Nanobody mutations against a YCII-related domain protein

The target is a YCII-related domain-containing protein from Actinomycetes.

Target sequence: MSHFAVELVYGPDRARLEEVRPAHREYAKRLAEEGVLLAGGPWADDSGAMLVYSATDVDELRGVLDADPYTPAGVIEKVTIREWTPRTGQWL

Starting nanobody, numbered sequentially like the target: QVQLAESGGGLVQAGGSLRLSCAASGRGAESLRMGWFRQAPGKERDFVAGIFVSGGQTYYADSVKGRFTITRDNYKNTLYLQMDSLKPEDTAVYYCKGDFRDSVTGRPFSVWGQGTLVTVSS

Modelled complex:
Amino acid sequence: MSHFAVELVYGPDRARLEEVRPAHREYAKRLAEEGVLLAGGPWADDSGAMLVYSATDVDELRGVLDADPYTPAGVIEKVTIREWTPRTGQWL
Amino acid sequence: QVQLAESGGGLVQAGGSLRLSCAASGRGAESLRMGWFRQAPGKERDFVAGIFVSGGQTYYADSVKGRFTITRDNYKNTLYLQMDSLKPEDTAVYYCKGDFRDSVTGRPFSVWGQGTLVTVSS
């Protein structure tokens, strides 16, 4: 089992982003309950988000990201994925 | 302890279909996520499809979207993979994987099945 740091950059369609956000938050809540999403939330300026996922490999993670309601809605401009080793932290 | 056993592999012609099963046995653990992976000879193991137990959300590798369907029978504790429109490049050993939480300790752990061979001939 590996961990991945994911950065999302939101696209320019703010109205569509807000329309889809409730569905995205419900998905994120289920992933958190399942131990898949370890932490996540938008940047303070709401230009995007930082999330930490647990997955077998990056290909499984891409499948999880593709199922996020934000993705088919076309509201994500850029996705950056980096494998990450959680070492230290009160939230760990 | 939790064990996973795959079945349903075999030889099929291109364009054909197969259904794989993965029976989970054992107790004292909560199923969180289950999935299928495959490994072709000389290649790394690749993700195929996954399902979250709570809510039933599915997710797929791009190479199988629209052709494969993952499902789970919560009552029988069995994971399925319906494979339609099979291609020679789908030839691989298919592995079931489960991610669990131990009911006593609360700790996550993973289990792999032994694999079932799928051969797709042209």

Every structure and outcome here is a computed view of the interface, not a laboratory measurement.

Is the binder mutation R33V predicted to leave the target bound more firmly than the starting design does?

Prediction: No, less firmly. Binder Arg33, in CDR1, rests against target Val36 and hydrogen-bonds to the backbone of target Ser54. The valine variant has no reliable pose, perhaps because the short side chain lacks arginine's reach and hydrogen-bond donors. The starting design remains the running best.

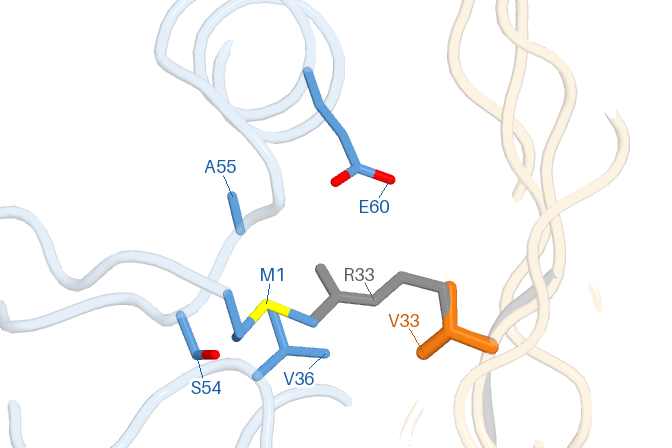
R33V overlaid on the earlier pose near target Val36 and Ser54, with the old side chain gray, the new one orange and target residues blue. The close-ups each come from a single predicted structure, whose polar contacts are dashed; some don't hold up in repeat predictions, and the text doesn't count them.

Which better describes the modelled K97R variant: a stronger binder than the running best, or a weaker one?

Prediction: A weaker one. Lys97, in the binder's CDR3, hydrogen-bonds to target Thr56. Arginine keeps the charge, yet docking becomes uncertain, which suggests that size and shape also matter here.

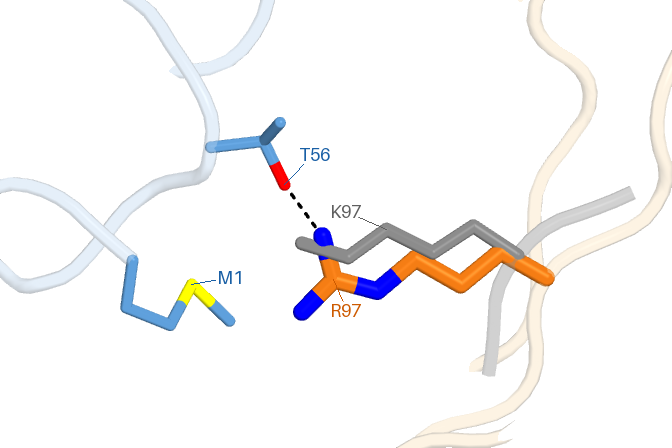
K97R beside target Met1 and Thr56.

Would F52G tighten or loosen the predicted grip on the target?

Prediction: Loosen it. Binder Phe52, in CDR2, covers a hydrophobic patch formed by target Leu31, Val36 and Val64. Glycine has no side chain to offer that patch, a likely reason no convincing complex emerges.

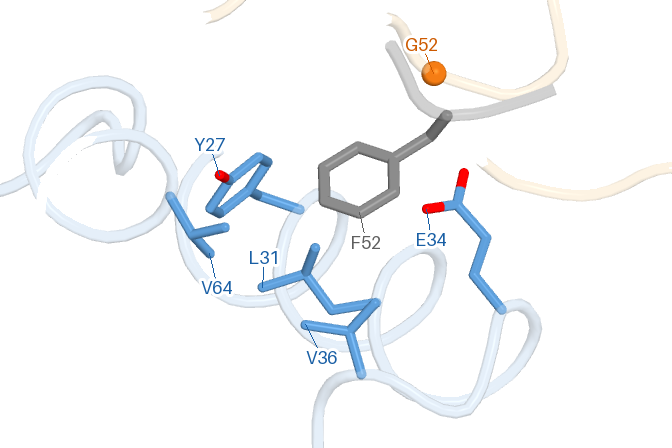
F52G near target Leu31, Val36 and Val64.

Is Y59L expected to hold the target more firmly than the running best does?

Prediction: No, less firmly. Binder Tyr59, in CDR2, lies along target Glu60, Gly63 and Val64 and hydrogen-bonds to Glu60. Leucine lacks both the flat ring and the hydroxyl, which may explain the variant's uncertain placement.

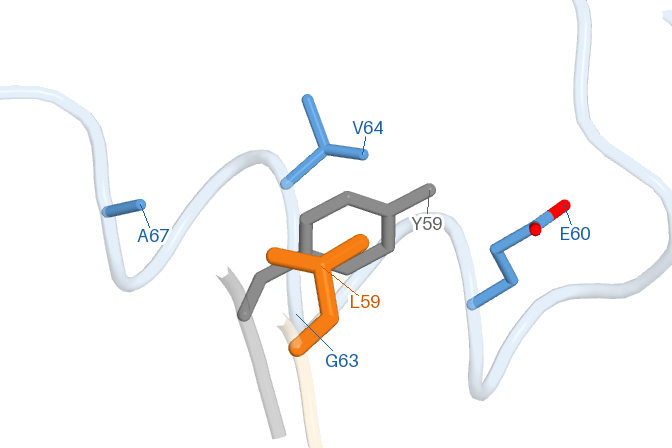
Y59L beside target Glu60, Gly63 and Val64.

Is the R33E variant predicted to be a stronger or a weaker binder than the running best?

Prediction: A weaker one. Glutamate cannot donate the hydrogen bond that binder Arg33 gives the target backbone, and it may be repelled by nearby target Glu60. There is no dependable pose to confirm this.

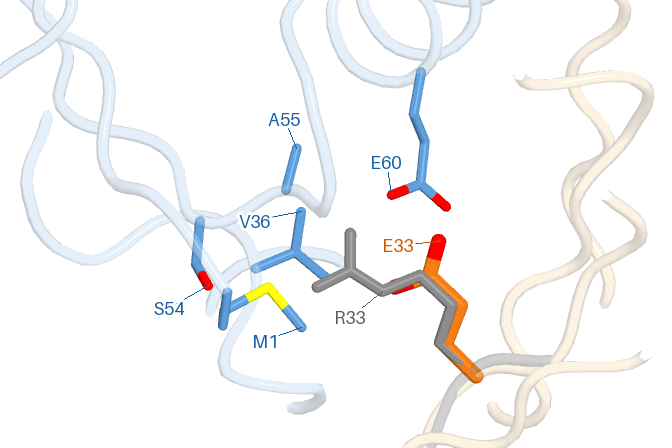
R33E overlaid on the earlier pose near target Val36, Ser54 and Glu60.

Would S31K tighten or loosen the modelled grip?

Prediction: Tighten it greatly, making this the new running best. Binder Ser31, in CDR1, only grazes target Glu34, and the lysine makes no lasting contact. Elsewhere, binder Val53 gains packing and a backbone hydrogen bond with target Glu34, and binder Lys97 settles against target Thr56. Binder Arg33 loses its bond to the target backbone, while binder Phe52 leaves target Val36 and Val64. The benefit seems indirect, possibly from positive charge near an acidic surface.

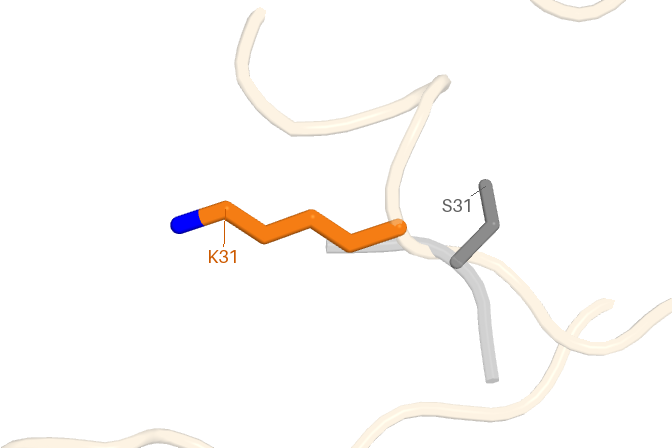
S31K, with no target residue close enough to draw.

Is G55S predicted to leave the target bound more firmly than the running best does?

Prediction: No, less firmly. Binder Gly55, in CDR2, just brushes target Arg30. Serine adds a backbone hydrogen bond to target Glu34, but binder Val53 loses its hold on that residue, and binder Arg33 and Phe52 regain the contacts they gave up with S31K. The mutation may partly undo a favorable arrangement, and it is not kept.

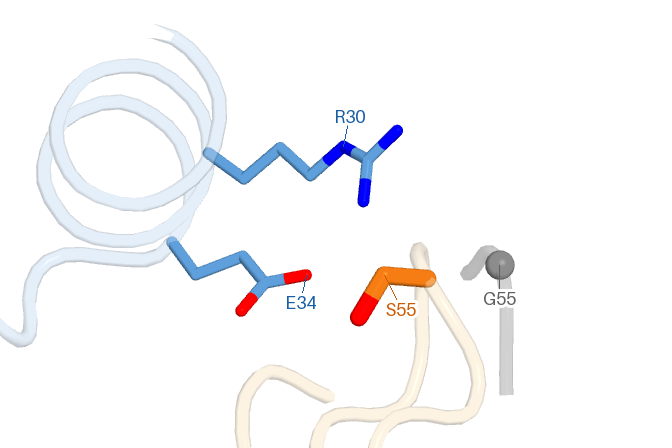
G55S beside target Arg30 and Glu34.

Do V53L and G55D together make a stronger or a weaker predicted binder?

Prediction: A far weaker one, with no trustworthy pose. Binder Val53 engages target Glu34, and binder Gly55 sits close by. A larger leucine could crowd this part of CDR2, or aspartate could repel the glutamate, but their effects cannot be separated.

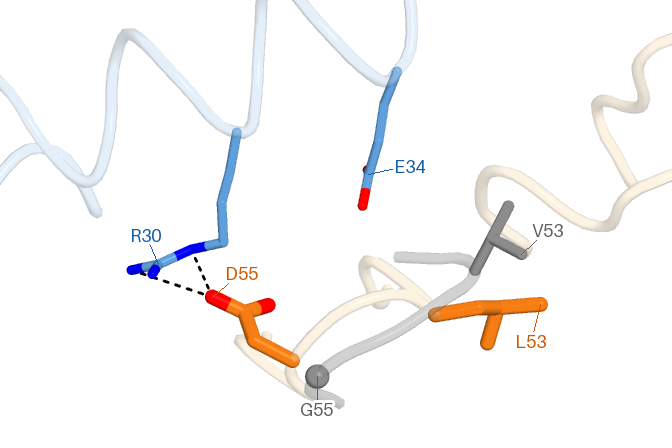
V53L and G55D near target Arg30 and Glu34.

Would K31S with M34E tighten or loosen the expected grip?

Prediction: Loosen it. Neither CDR1 position holds a lasting target contact before or after. However, binder Val53 disengages from target Glu34, and binder Arg33 trades a salt bridge with target Glu60 for its old backbone bond. Both mutations make the binder more negative, which may suit this acidic site poorly. Binder Lys31 stays.

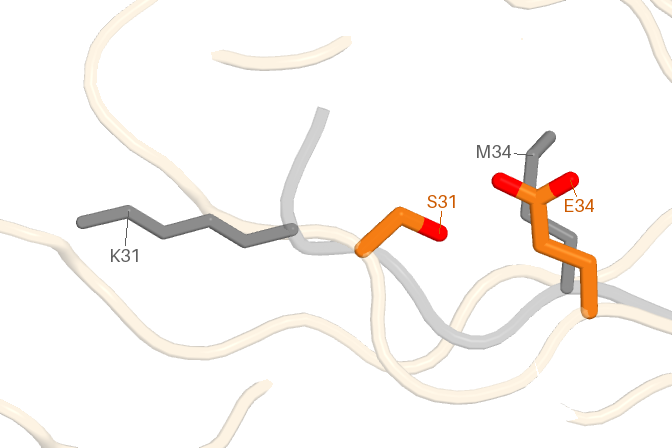
K31S and M34E, with no target residue close enough to draw.

Are V53T and Y59N expected to secure the target more firmly than the running best does?

Prediction: No, far less firmly. Threonine adds polarity where binder Val53 meets target Glu34, and asparagine removes the ring that binder Tyr59 lays along a target helix. Either could account for the lack of a clear binding pose.

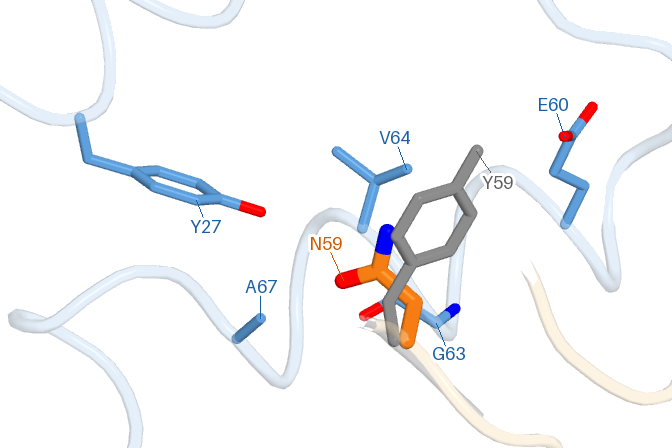
Y59N overlaid on the earlier pose near target Glu60, Gly63 and Val64.

Which better describes the modelled F52L variant: a stronger binder or a weaker one?

Prediction: A stronger binder, so F52L joins S31K in the running best. Before the change, binder Phe52 touches target Tyr27, Arg30, Leu31 and Glu34. Leucine keeps all but Tyr27. Binder Arg101 gains contact with target Gly35, while binder Tyr59 loses its hydrogen bond to target Glu60. A smaller side chain that is still hydrophobic may seat CDR2 better against the helix.

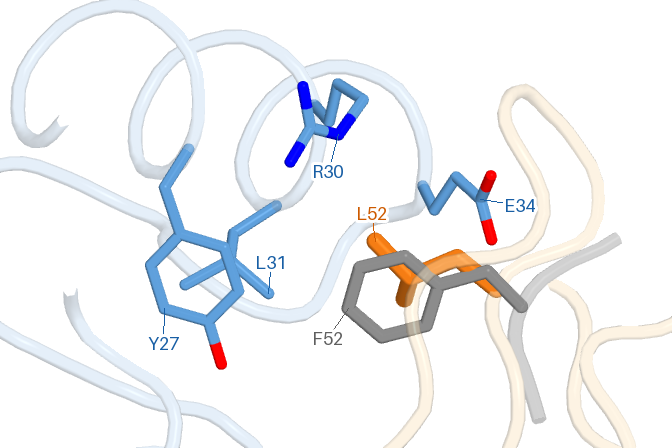
F52L among target Tyr27, Arg30, Leu31 and Glu34.

Would R33Q with L52F tighten or loosen the predicted grip?

Prediction: Loosen it greatly, leaving the docking unresolved. Binder Arg33 touches target Val36 and forms a salt bridge with target Glu60, which neutral glutamine cannot do. L52F also reverses the previous gain, but the drop exceeds that gain, suggesting that losing arginine adds to the cost.

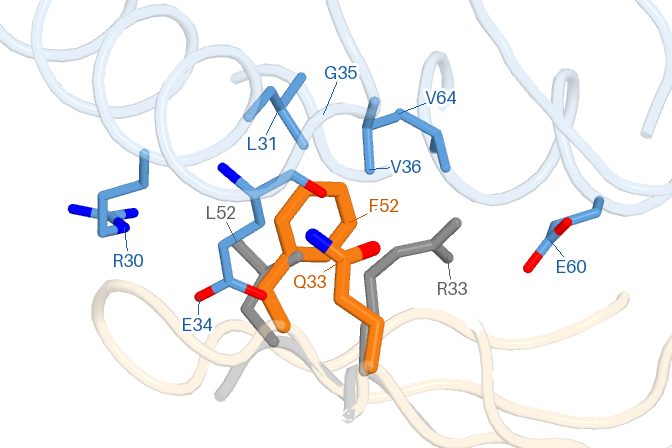
R33Q and L52F overlaid on the earlier pose near target Leu31, Val36 and Glu60.

Are Y59D and S110D predicted to leave the target bound more firmly?

Prediction: No, far less firmly, and no credible pose forms. Binder Tyr59 lies on target Glu60, Gly63 and Val64, whereas binder Ser110, in CDR3, only skims target Met1. Losing the ring and adding negative charges near an acidic surface are both plausible causes.

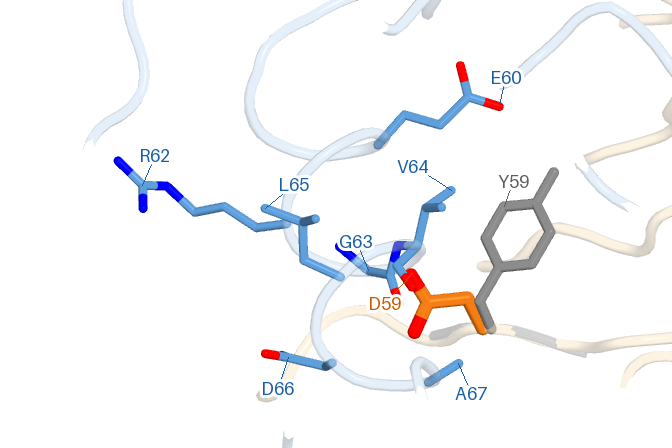
Y59D overlaid on the earlier pose near target Glu60, Gly63, Val64 and Asp66.

Is the variant with R33S and Y59Q expected to be a stronger or a weaker binder?

Prediction: A far weaker one, without a settled pose. Serine cannot reproduce binder Arg33's salt bridge to target Glu60, and glutamine lacks the broad face that binder Tyr59 presents to target Gly63 and Val64. Each mutation's share of the loss is unknown.

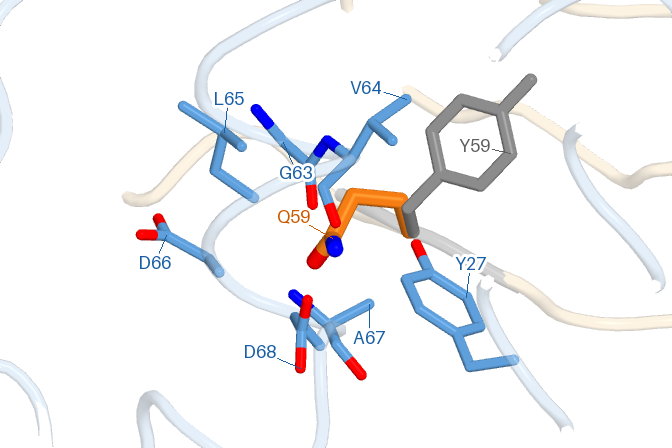
Y59Q overlaid on the earlier pose near target Gly63, Val64 and Ala67.

Would S54K with Q57I tighten or loosen the modelled grip?

Prediction: Tighten it, and both CDR2 mutations enter the running best. Binder Lys54 retains serine's backbone hydrogen bond to target Glu34. Binder Ile57 retains glutamine's contact with target Tyr27 and also reaches target Arg30. The extra nonpolar packing, the positive charge or both may help.

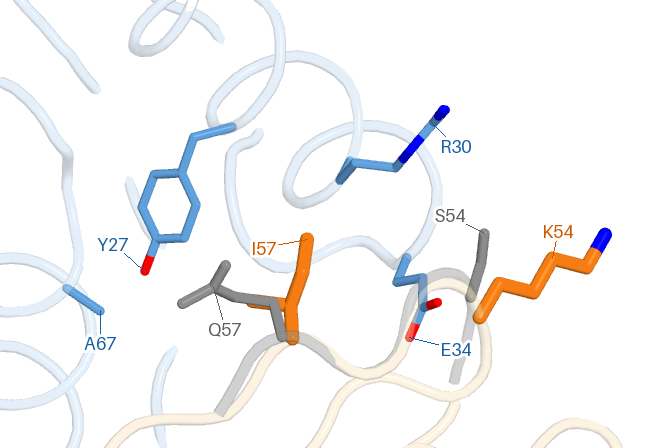
S54K and Q57I near target Tyr27, Arg30 and Glu34.

Is L32H expected to hold the target more firmly than the running best does?

Prediction: No, less firmly. Binder Leu32, in CDR1, has no persistent target contact, while histidine leans on target Glu34 and hydrogen-bonds to its backbone. Binder Arg33 and Tyr59 also regain hydrogen bonds, and binder Lys54 replaces Val53 in packing against target Glu34. These contacts do not readily explain the decline.

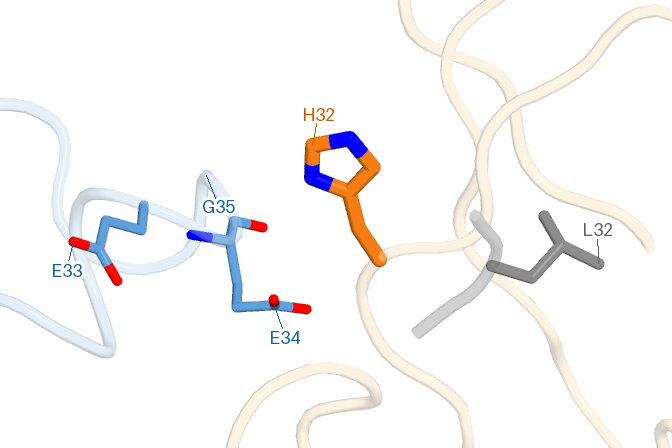
L32H beside target Glu33, Glu34 and Gly35.

Do L32H and G55S together make a stronger or a weaker predicted binder than the running best?

Prediction: Neither; it binds about equivalently, and the pair is not kept. Binder His32 and Ser55 both hydrogen-bond to target Glu34, and the serine touches target Arg30, where the old residues make no lasting contact. Binder Leu52 loses its packing with target Arg30, as does binder Val53 with target Glu34, so gains and losses may cancel.

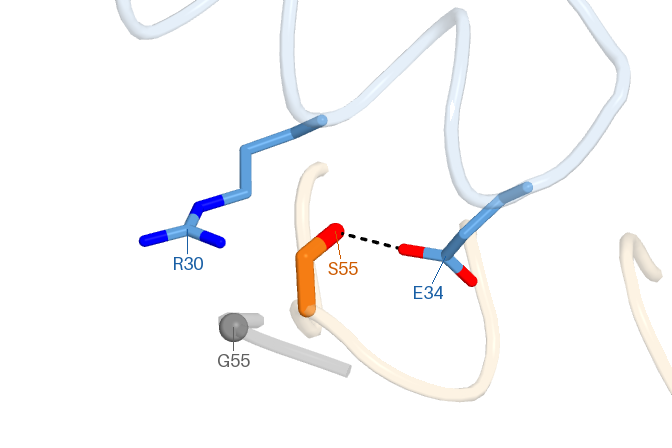
G55S in the paired variant, beside target Arg30 and Glu34.

Would G55S alone tighten or loosen the predicted grip of the current running best?

Prediction: Neither, likely, so glycine stays. Binder Ser55 again engages target Arg30 and Glu34, while binder Leu52 and Val53 give up packing there. Serine seems to redistribute contacts without a net benefit. The same mutation is harmful in the earlier design, so its effect appears to depend on its neighbors.

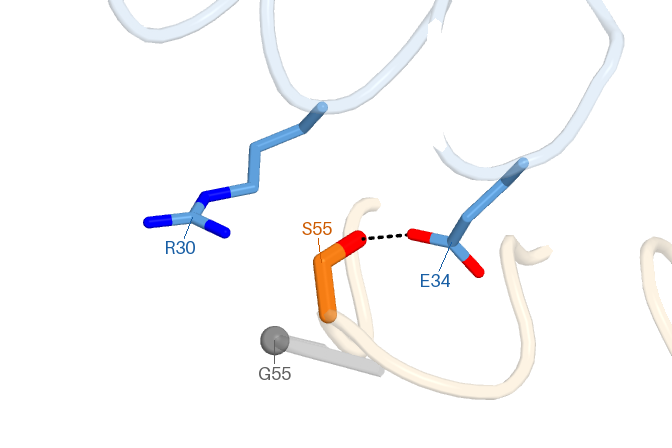
G55S near target Arg30 and Glu34.

The best design overall carries S31K, F52L, S54K and Q57I. It has a confidently modelled interface and is predicted to bind far better than the start.

Final sequence: QVQLAESGGGLVQAGGSLRLSCAASGRGAEKLRMGWFRQAPGKERDFVAGILVKGGITYYADSVKGRFTITRDNYKNTLYLQMDSLKPEDTAVYYCKGDFRDSVTGRPFSVWGQGTLVTVSS

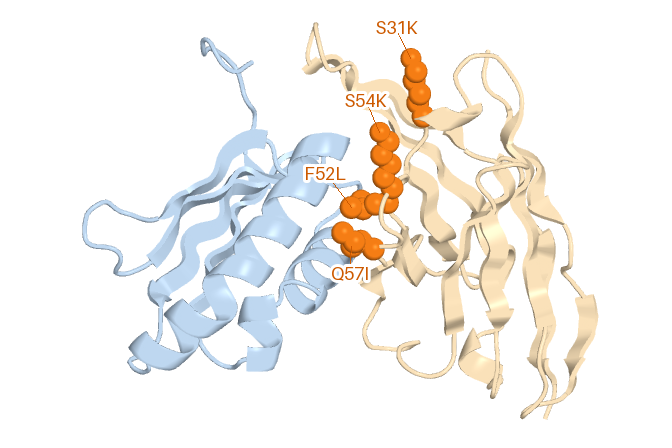
The final complex, with the target pale blue, the binder pale orange and side chains that differ from the start as orange spheres.

The predictions favor a binder whose CDR2 fits the target helix bearing Tyr27, Arg30, Leu31 and Glu34. On the binder, that means medium-sized hydrophobic side chains at 52 and probably 57, with backbone hydrogen bonds from 53 and 54 to target Glu34. They also favor binder Tyr59 lying across target Glu60, Gly63 and Val64, a long, positive binder Arg33 reaching target Val36 and Glu60, and binder Lys97 at target Thr56. Lysine at binder position 31 helps without a lasting contact. Binder Phe37, Phe47, Lys65, Arg101 and Trp112 supply further contacts, though no variant tests them.

The predictions disfavor replacing binder Arg33 or Tyr59, removing the side chain at 52, and swapping Lys97 for arginine. Every variant that adds an acidic residue fares worse, although most carry another mutation too. Extra hydrogen bonds to target Glu34 from binder positions 32 or 55 come with lost packing and bring no predicted gain.